# Mutating a minibinder against a viral S-adenosylmethionine decarboxylase

The site on the S-adenosylmethionine decarboxylase proenzyme from Kyanoviridae mixes aliphatic side chains with charged ones, so a binder must cover nonpolar surface without stranding a charge. All structures and binding outcomes here were computed predictions, not measurements.

Target sequence: MGKHYLLDLYGCEFEVLDNLEFLLQLLVDSALLCGATILNKCYHKFEPQGVTIILLLAESHISIHTVPEKGEAYVDVYTCSIVDPEISCLKIIDEIKPSRHNLRLFDR

Starting 80-residue binder: GLDEEYRRAARAVIRARRENPEEAGEAFSAIAEVARHFPDDPEIRDLVRRAGEEDDFREKLELAYELLRRVAEKRAERRQ

Backbone model:
Amino acid sequence: MGKHYLLDLYGCEFEVLDNLEFLLQLLVDSALLCGATILNKCYHKFEPQGVTIILLLAESHISIHTVPEKGEAYVDVYTCSIVDPEISCLKIIDEIKPSRHNLRLFDR
Amino acid sequence: GLDEEYRRAARAVIRARRENPEEAGEAFSAIAEVARHFPDDPEIRDLVRRAGEEDDFREKLELAYELLRRVAEKRAERRQ
């Protein structure tokens, strides 16, 4: 049984959401803290702004898509194992510091 | 259980390290309790000792964070 966390972030600083290096390190650290094993990383910095990162995990994936001009970011954490995806979400929230967030959990 | 203990400890360490260093003792105590589930790991034993002996809040929290990362690695190994 897999668990899928959908984390929506609002009211984020433009510069944070447009910073590929910061976001990549954040996702890597978040994956490690939740007990995941990173197999590969795919990312892109868009013009004029925006970042997309996808981490391939042995257990599934973690991803982020940012919309800096709206102050929004959308995070997926999906796993088929007993890793703790909520920890990844907590780390991401505390580092990005949105003004509000929405976190939804789906069992699959 | 261990998962709930880990989540609470991770939250405590992460928040204290970033926002409330004066809570270093409580954050350390939380992660040290989880660390007891890995009694044979020499890095964990060393980090528990060093963080416990550290009086400076910020240094204690850096050691607690290292302990949290090591515990996370050991938890991941167990789940394989």

The binder faced the target with helices 1 and 4. Each trial mutated the best design so far, called the reference.

## 1. Positions 12, 14 and 66

The mutations were A to M at position 12, I to L at 14 and E to L at 66. Only I14 had a steady contact, against target D94. The variant was predicted to bind more strongly than the starting design and became the reference.

L14 lay against target L90 and K91, while M12 and L66 stayed off the interface. Leucine may have fitted this nonpolar patch better, although its contribution was not isolated.

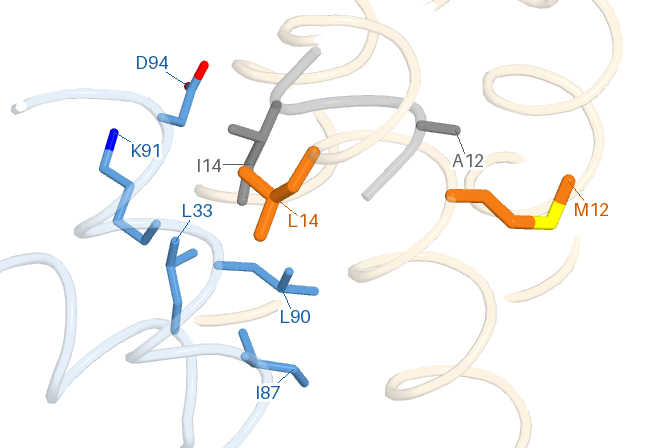
Binder mutations I14L and A12M with target L33, I87, L90, K91 and D94, with old side chains gray, new ones orange and target residues blue. In every panel, a dashed line is a polar contact in that particular model; some don't hold up in repeat predictions, and the text doesn't count them.

## 2. Positions 7, 17 and 18

R was changed to V at position 7 and to F at 17 and 18. R7 had touched target I87 and paired with D84, R17 had paired with target D94, and R18 had touched target I93. Versus the reference, the variant was probably a far weaker binder.

It could not be placed reliably on the target. The loss of charges complementary to the acidic residues was a plausible cause.

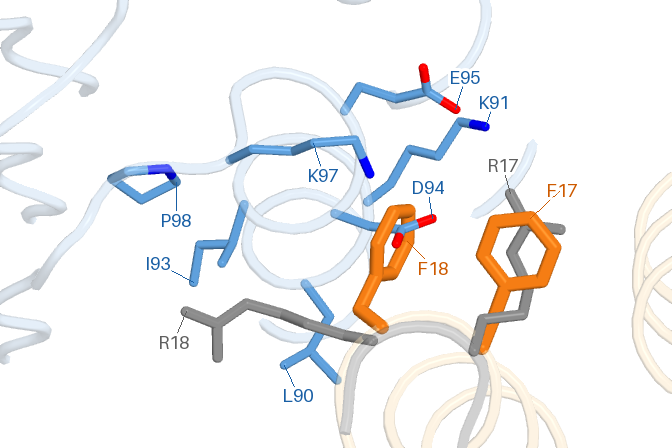
Binder R17F and R18F laid onto the reference pose, with target L90, K91, I93, D94 and E95.

## 3. Position 36

R to E at position 36 reversed a charge in helix 2 that had no steady target contact. The variant likely ranked alongside the reference, which was kept. E36 also stayed clear of the target, which presumably made its charge unimportant.

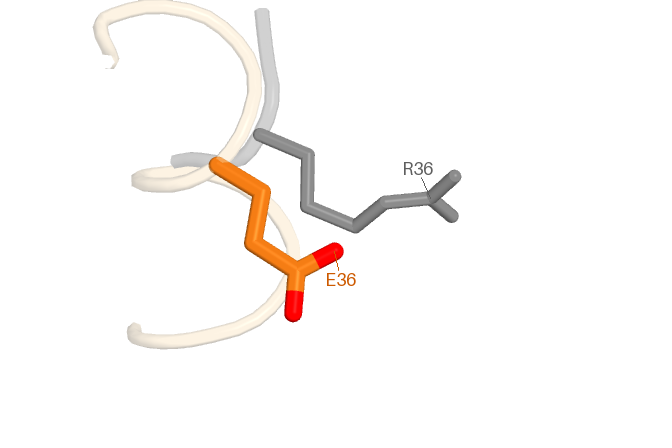
Binder R36E, with no target residue close enough to draw.

## 4. Position 73

E to Q at position 73 neutralized a helix 4 residue resting on target L32. The variant was the weaker binder in the model. Q73 only grazed L32, and binder R11 lost contact with target L90, suggesting a small shift in packing.

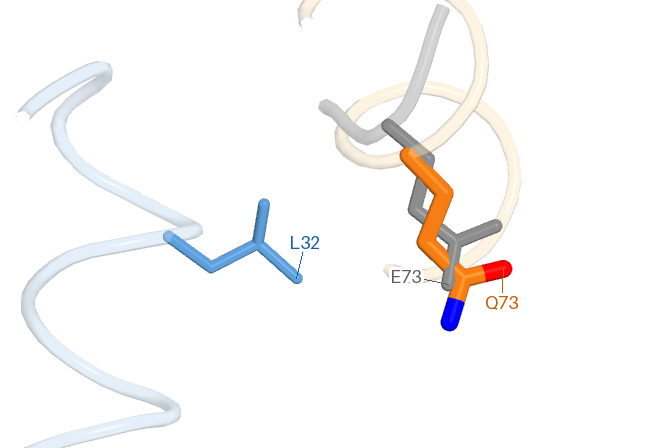
Binder E73Q with target L32.

## 5. Position 3

D to M at position 3 replaced a residue early in helix 1 that lacked a steady contact. Against the reference, the variant was probably the weaker binder. M3 reached target I82, so the contacts did not explain the decline.

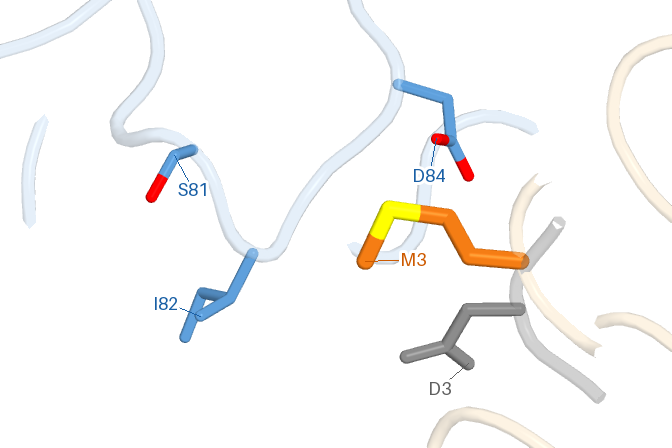
Binder D3M with target S81, I82 and D84.

## 6. Positions 5 and 63

E to R at position 5 accompanied L to V at 63; neither original residue steadily touched the target. The variant likely ranked above the reference and replaced it. R5 and V63 also stayed off the interface, so any effect was presumably indirect, through overall charge or helix packing.

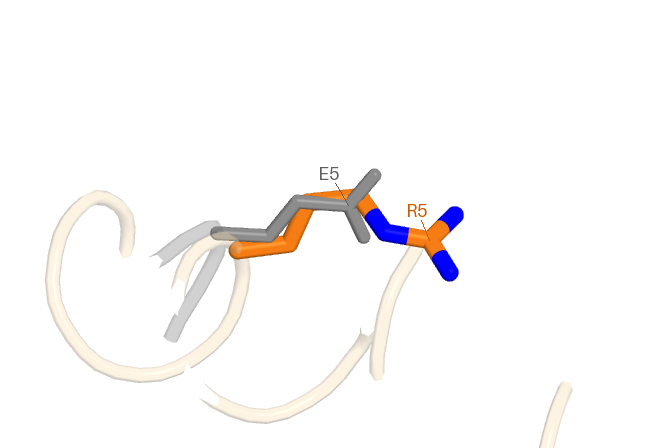
Binder E5R, with no target residue close enough to draw.

## 7. Positions 3, 65 and 76

This trial combined D to M at position 3, Y to K at 65 and A to Q at 76. D3 had no steady partner, Y65 lay on target L33 and hydrogen-bonded to K91, and A76 grazed target L32. The variant was predicted to be the stronger binder, and all three mutations were carried forward.

K65 formed a salt bridge with target D94, while binder R17 lost its bridges to target D94 and E95 and its unfavorable proximity to K91. Q76 covered target L32 and hydrogen-bonded to the A36 backbone, and binder R7 gained a bond to the target I82 backbone. M3 only brushed I82 and had been unfavorable alone, so the other mutations were likelier sources of the gain.

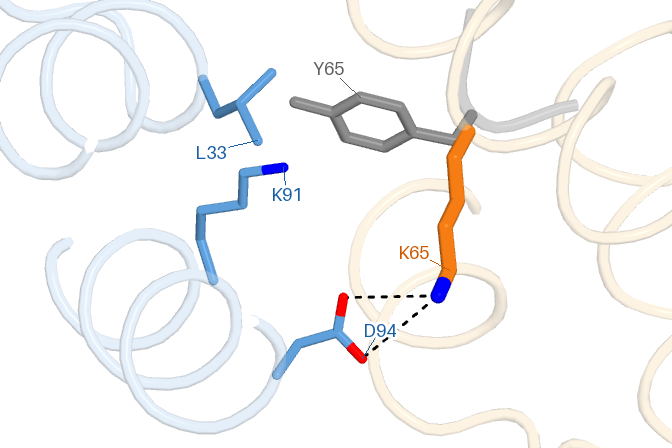
Binder Y65K with target L33, K91 and D94.

## 8. Positions 7, 10 and 73

The mutations were R to Y at position 7, A to K at 10 and E to K at 73. R7 had engaged target I82, D84 and I87, A10 sat against target I87, and E73 skimmed target L32. The variant was probably a far weaker binder than the reference.

No dependable binding arrangement emerged. Tyrosine could not keep the D84 salt bridge, and lysine may have crowded I87.

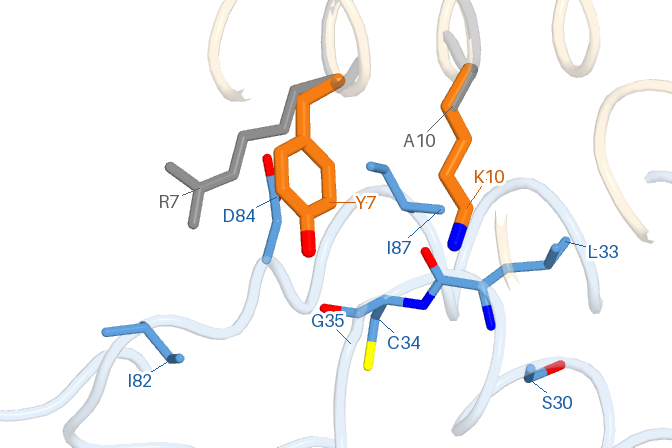
Binder R7Y and A10K laid onto the reference pose, with target L33, I82, D84 and I87.

## 9. Positions 11 and 15

R was changed to K at position 11 and to N at 15. Both arginines had touched target L90 and paired with E86, and R11 also paired with D84. The variant likely ranked level with the reference and was not adopted.

K11 kept the salt bridges and lay along target E86, I87 and L90, whereas N15 kept only L90. A cation at 11 apparently sufficed for this acidic patch.

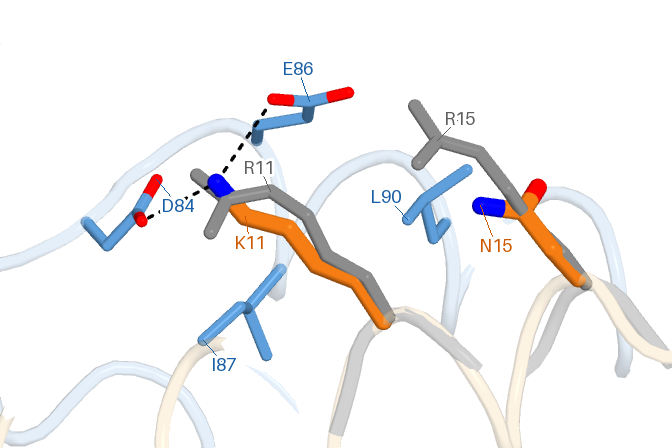
Binder R11K and R15N with target D84, E86, I87 and L90.

## 10. Position 65

K to D at position 65 reversed the charge paired with target D94. The variant was computed to bind more weakly. D65 paired with target K91, and binder R17 regained D94, but the new carboxylate sat near target D94 and E95. Repulsion probably outweighed the new pairings.

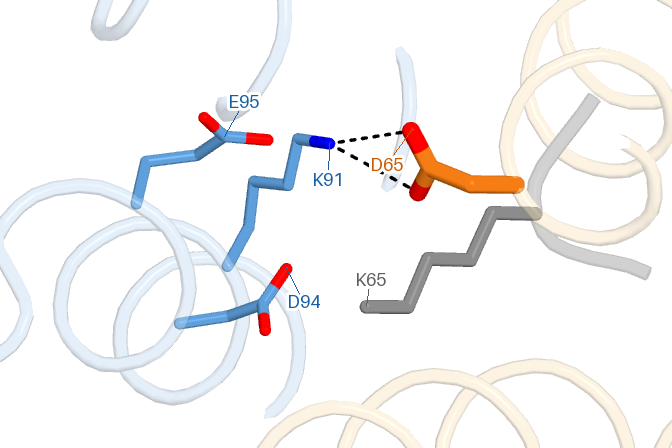
Binder K65D with target K91, D94 and E95.

## 11. Positions 11 and 68

R to Y at position 11 was combined with L to D at 68. R11 had engaged target D84, E86 and L90, and L68 rested on target L33. Compared with the reference, the variant was probably a far weaker binder.

Its placement was uncertain. Removing the cation or setting a carboxylate against leucine could each have been responsible.

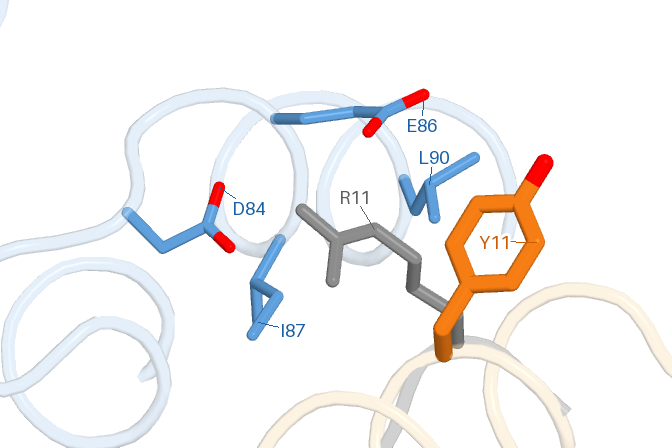
Binder R11Y laid onto the reference pose, with target D84, E86, I87 and L90.

## 12. Positions 7, 11 and 68

The mutations were R to S at position 7, R to L at 11 and L to I at 68. The arginines had served target D84 and E86, and L68 had covered target L33. The variant likely ranked far below the reference.

I68 still covered L33, but S7 hardly reached target I87, and L11 lay against target E86 and I87. Nonpolar contact apparently could not replace the salt bridges.

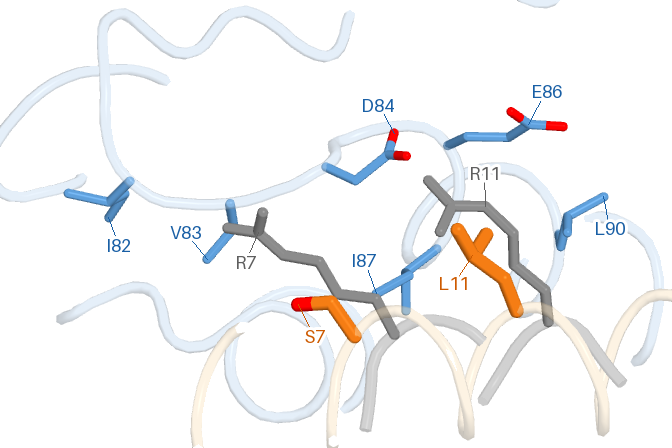
Binder R7S and R11L with target I82, D84, E86, I87 and L90.

## 13. Positions 10, 15 and 69

This trial made A to G at position 10, R to K at 15 and R to V at 69. A10 had touched target I87, R15 target E86 and L90, and R69 target L32, with a salt bridge to D29. Predicted binding was far weaker.

K15 kept its contacts, but G10 barely reached I87 and V69 only grazed target L33 and K91. Binder Y6 and R7 lost their hydrogen bonds to the target backbone. The smaller residues, both poorer helix formers, may have loosened the interface.

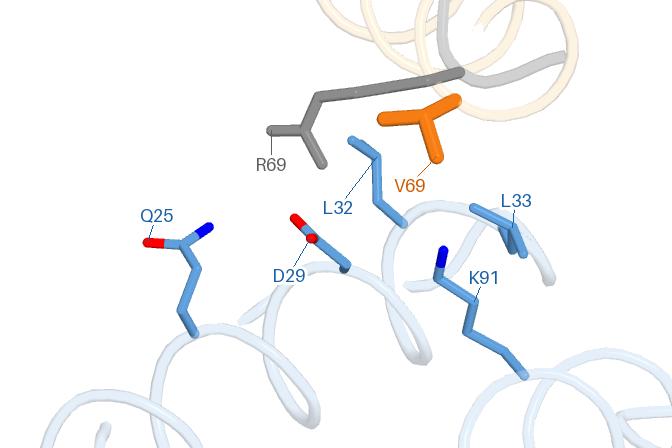
Binder R69V with target D29, L32, L33 and K91.

## 14. Positions 6, 65 and 76

The mutations were Y to V at position 6, K to S at 65 and Q to E at 76. Y6 and Q76 had hydrogen-bonded to the target backbone at L33 and A36, respectively, and K65 had paired with target D94. The variant was probably a far weaker binder than the reference.

The binder shifted, leaving S65 against target D29, and V6 and E76 without steady partners. The lost polar interactions may have set its orientation.

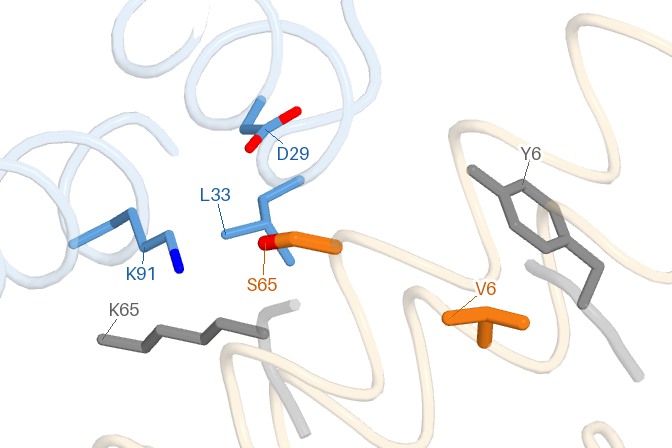
Binder K65S and Y6V, with the old binder laid onto the new pose, beside target D29, L33 and K91.

## 15. Position 14

L to S at position 14 shortened the side chain lying on target L90 and K91. The variant likely ranked far below the reference, and no reliable complex emerged. Small, polar serine presumably left this patch uncovered.

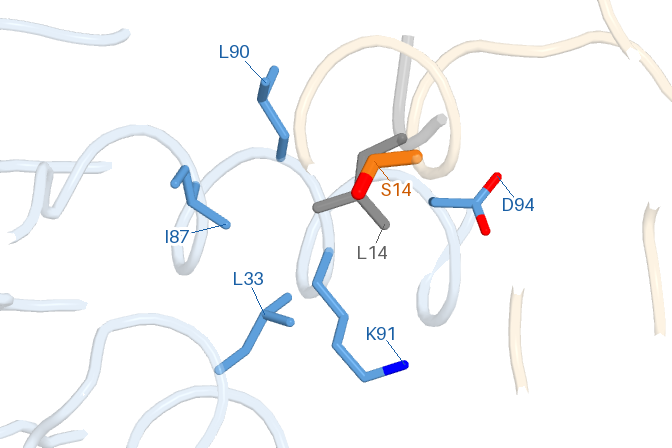
Binder L14S with target L33, I87, L90, K91 and D94.

## 16. Positions 7, 11 and 72

The mutations were R to Y at position 7, R to H at 11 and A to W at 72. The arginines had paired with the target's D84 and E86 patch, and A72 sat against target L32 and L33. The variant was a far weaker binder in the model.

It docked differently, with Y7 and W72 hydrogen-bonded to target D94 and H11 on L33. Lost charge pairing and tryptophan's bulk may both have displaced it.

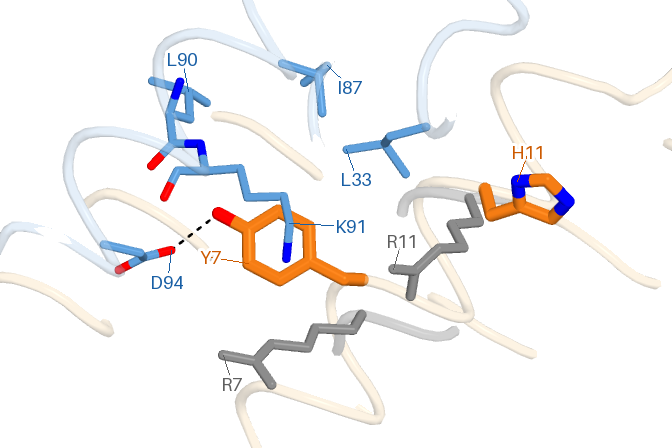
Binder R7Y and R11H, with the old binder laid onto the new pose, beside target L33, I87, L90, K91 and D94.

## 17. Positions 11 and 14

R to F at position 11 accompanied L to M at 14. R11 had engaged target D84, E86 and L90, and L14 target L90 and K91. Versus the reference, the variant was probably far weaker.

M14 kept those contacts and added target D94, while F11 touched E86 and L90 without salt bridges, and binder R7 left target I87. The missing charge was the likelier cause.

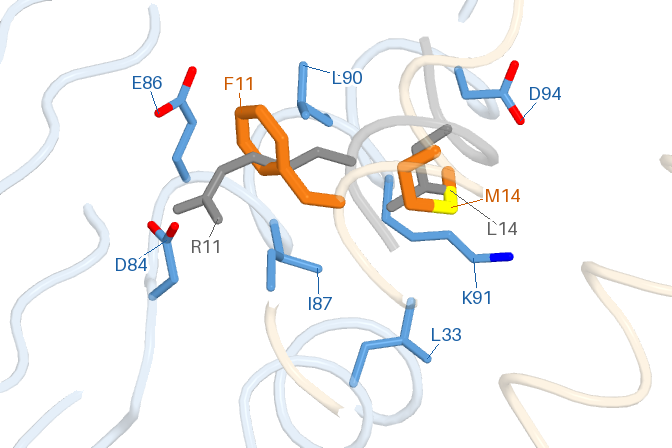
Binder R11F and L14M with target D84, E86, I87, L90, K91 and D94.

## 18. Position 69

R to L at position 69 replaced a residue that paired with target D29 and touched L32. The variant likely ranked above the reference and replaced it.

L69 rested on target D29 and L33. Covering L33, which the shorter valine had only grazed in trial 13, may have outweighed the lost salt bridge.

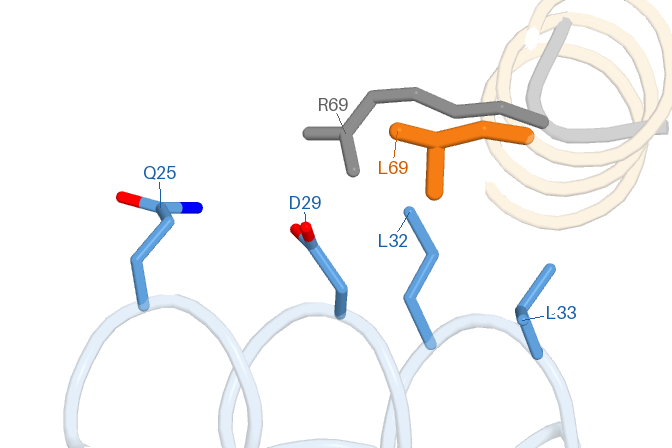
Binder R69L with target Q25, D29, L32 and L33.

## The best design and what the target favored

The trial 18 design was the best overall, with a confidently modelled interface and far stronger predicted binding than the start.

Final sequence: GLMERYRRAARMVLRARRENPEEAGEAFSAIAEVARHFPDDPEIRDLVRRAGEEDDFREKLEVAKLLLLRVAEKRQERRQ

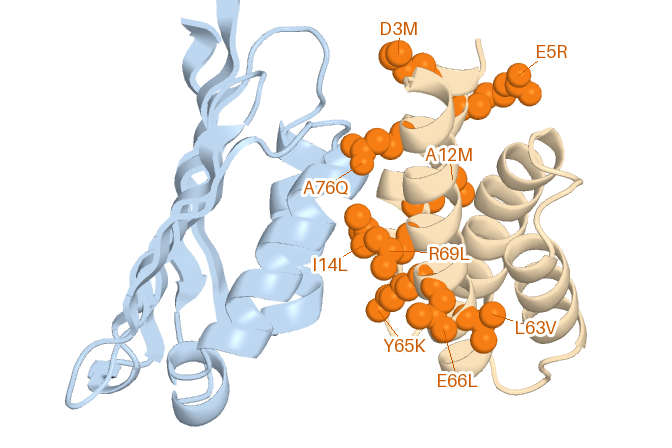
The final complex, with the target pale blue, the binder pale orange and side chains differing from the start as orange spheres.

On helix 1, the predictions favored cations at binder positions 7 and 11 for target D84 and E86, with lysine tolerated at 11 and the charge at 15 apparently dispensable. They favored leucine at 14 against target L90 and K91. Binder A10 on target I87 and Y6 at the L33 backbone persisted, though neither was tested alone.

On helix 4, they favored covering target L32 and L33 with binder L68, L69, a small A72 and E73, flanked by K65 for target D94 and Q76 for the A36 backbone. They disfavored serine at 14, aspartate at 65, glutamine at 73 and every combination that removed the charge at 7 or 11.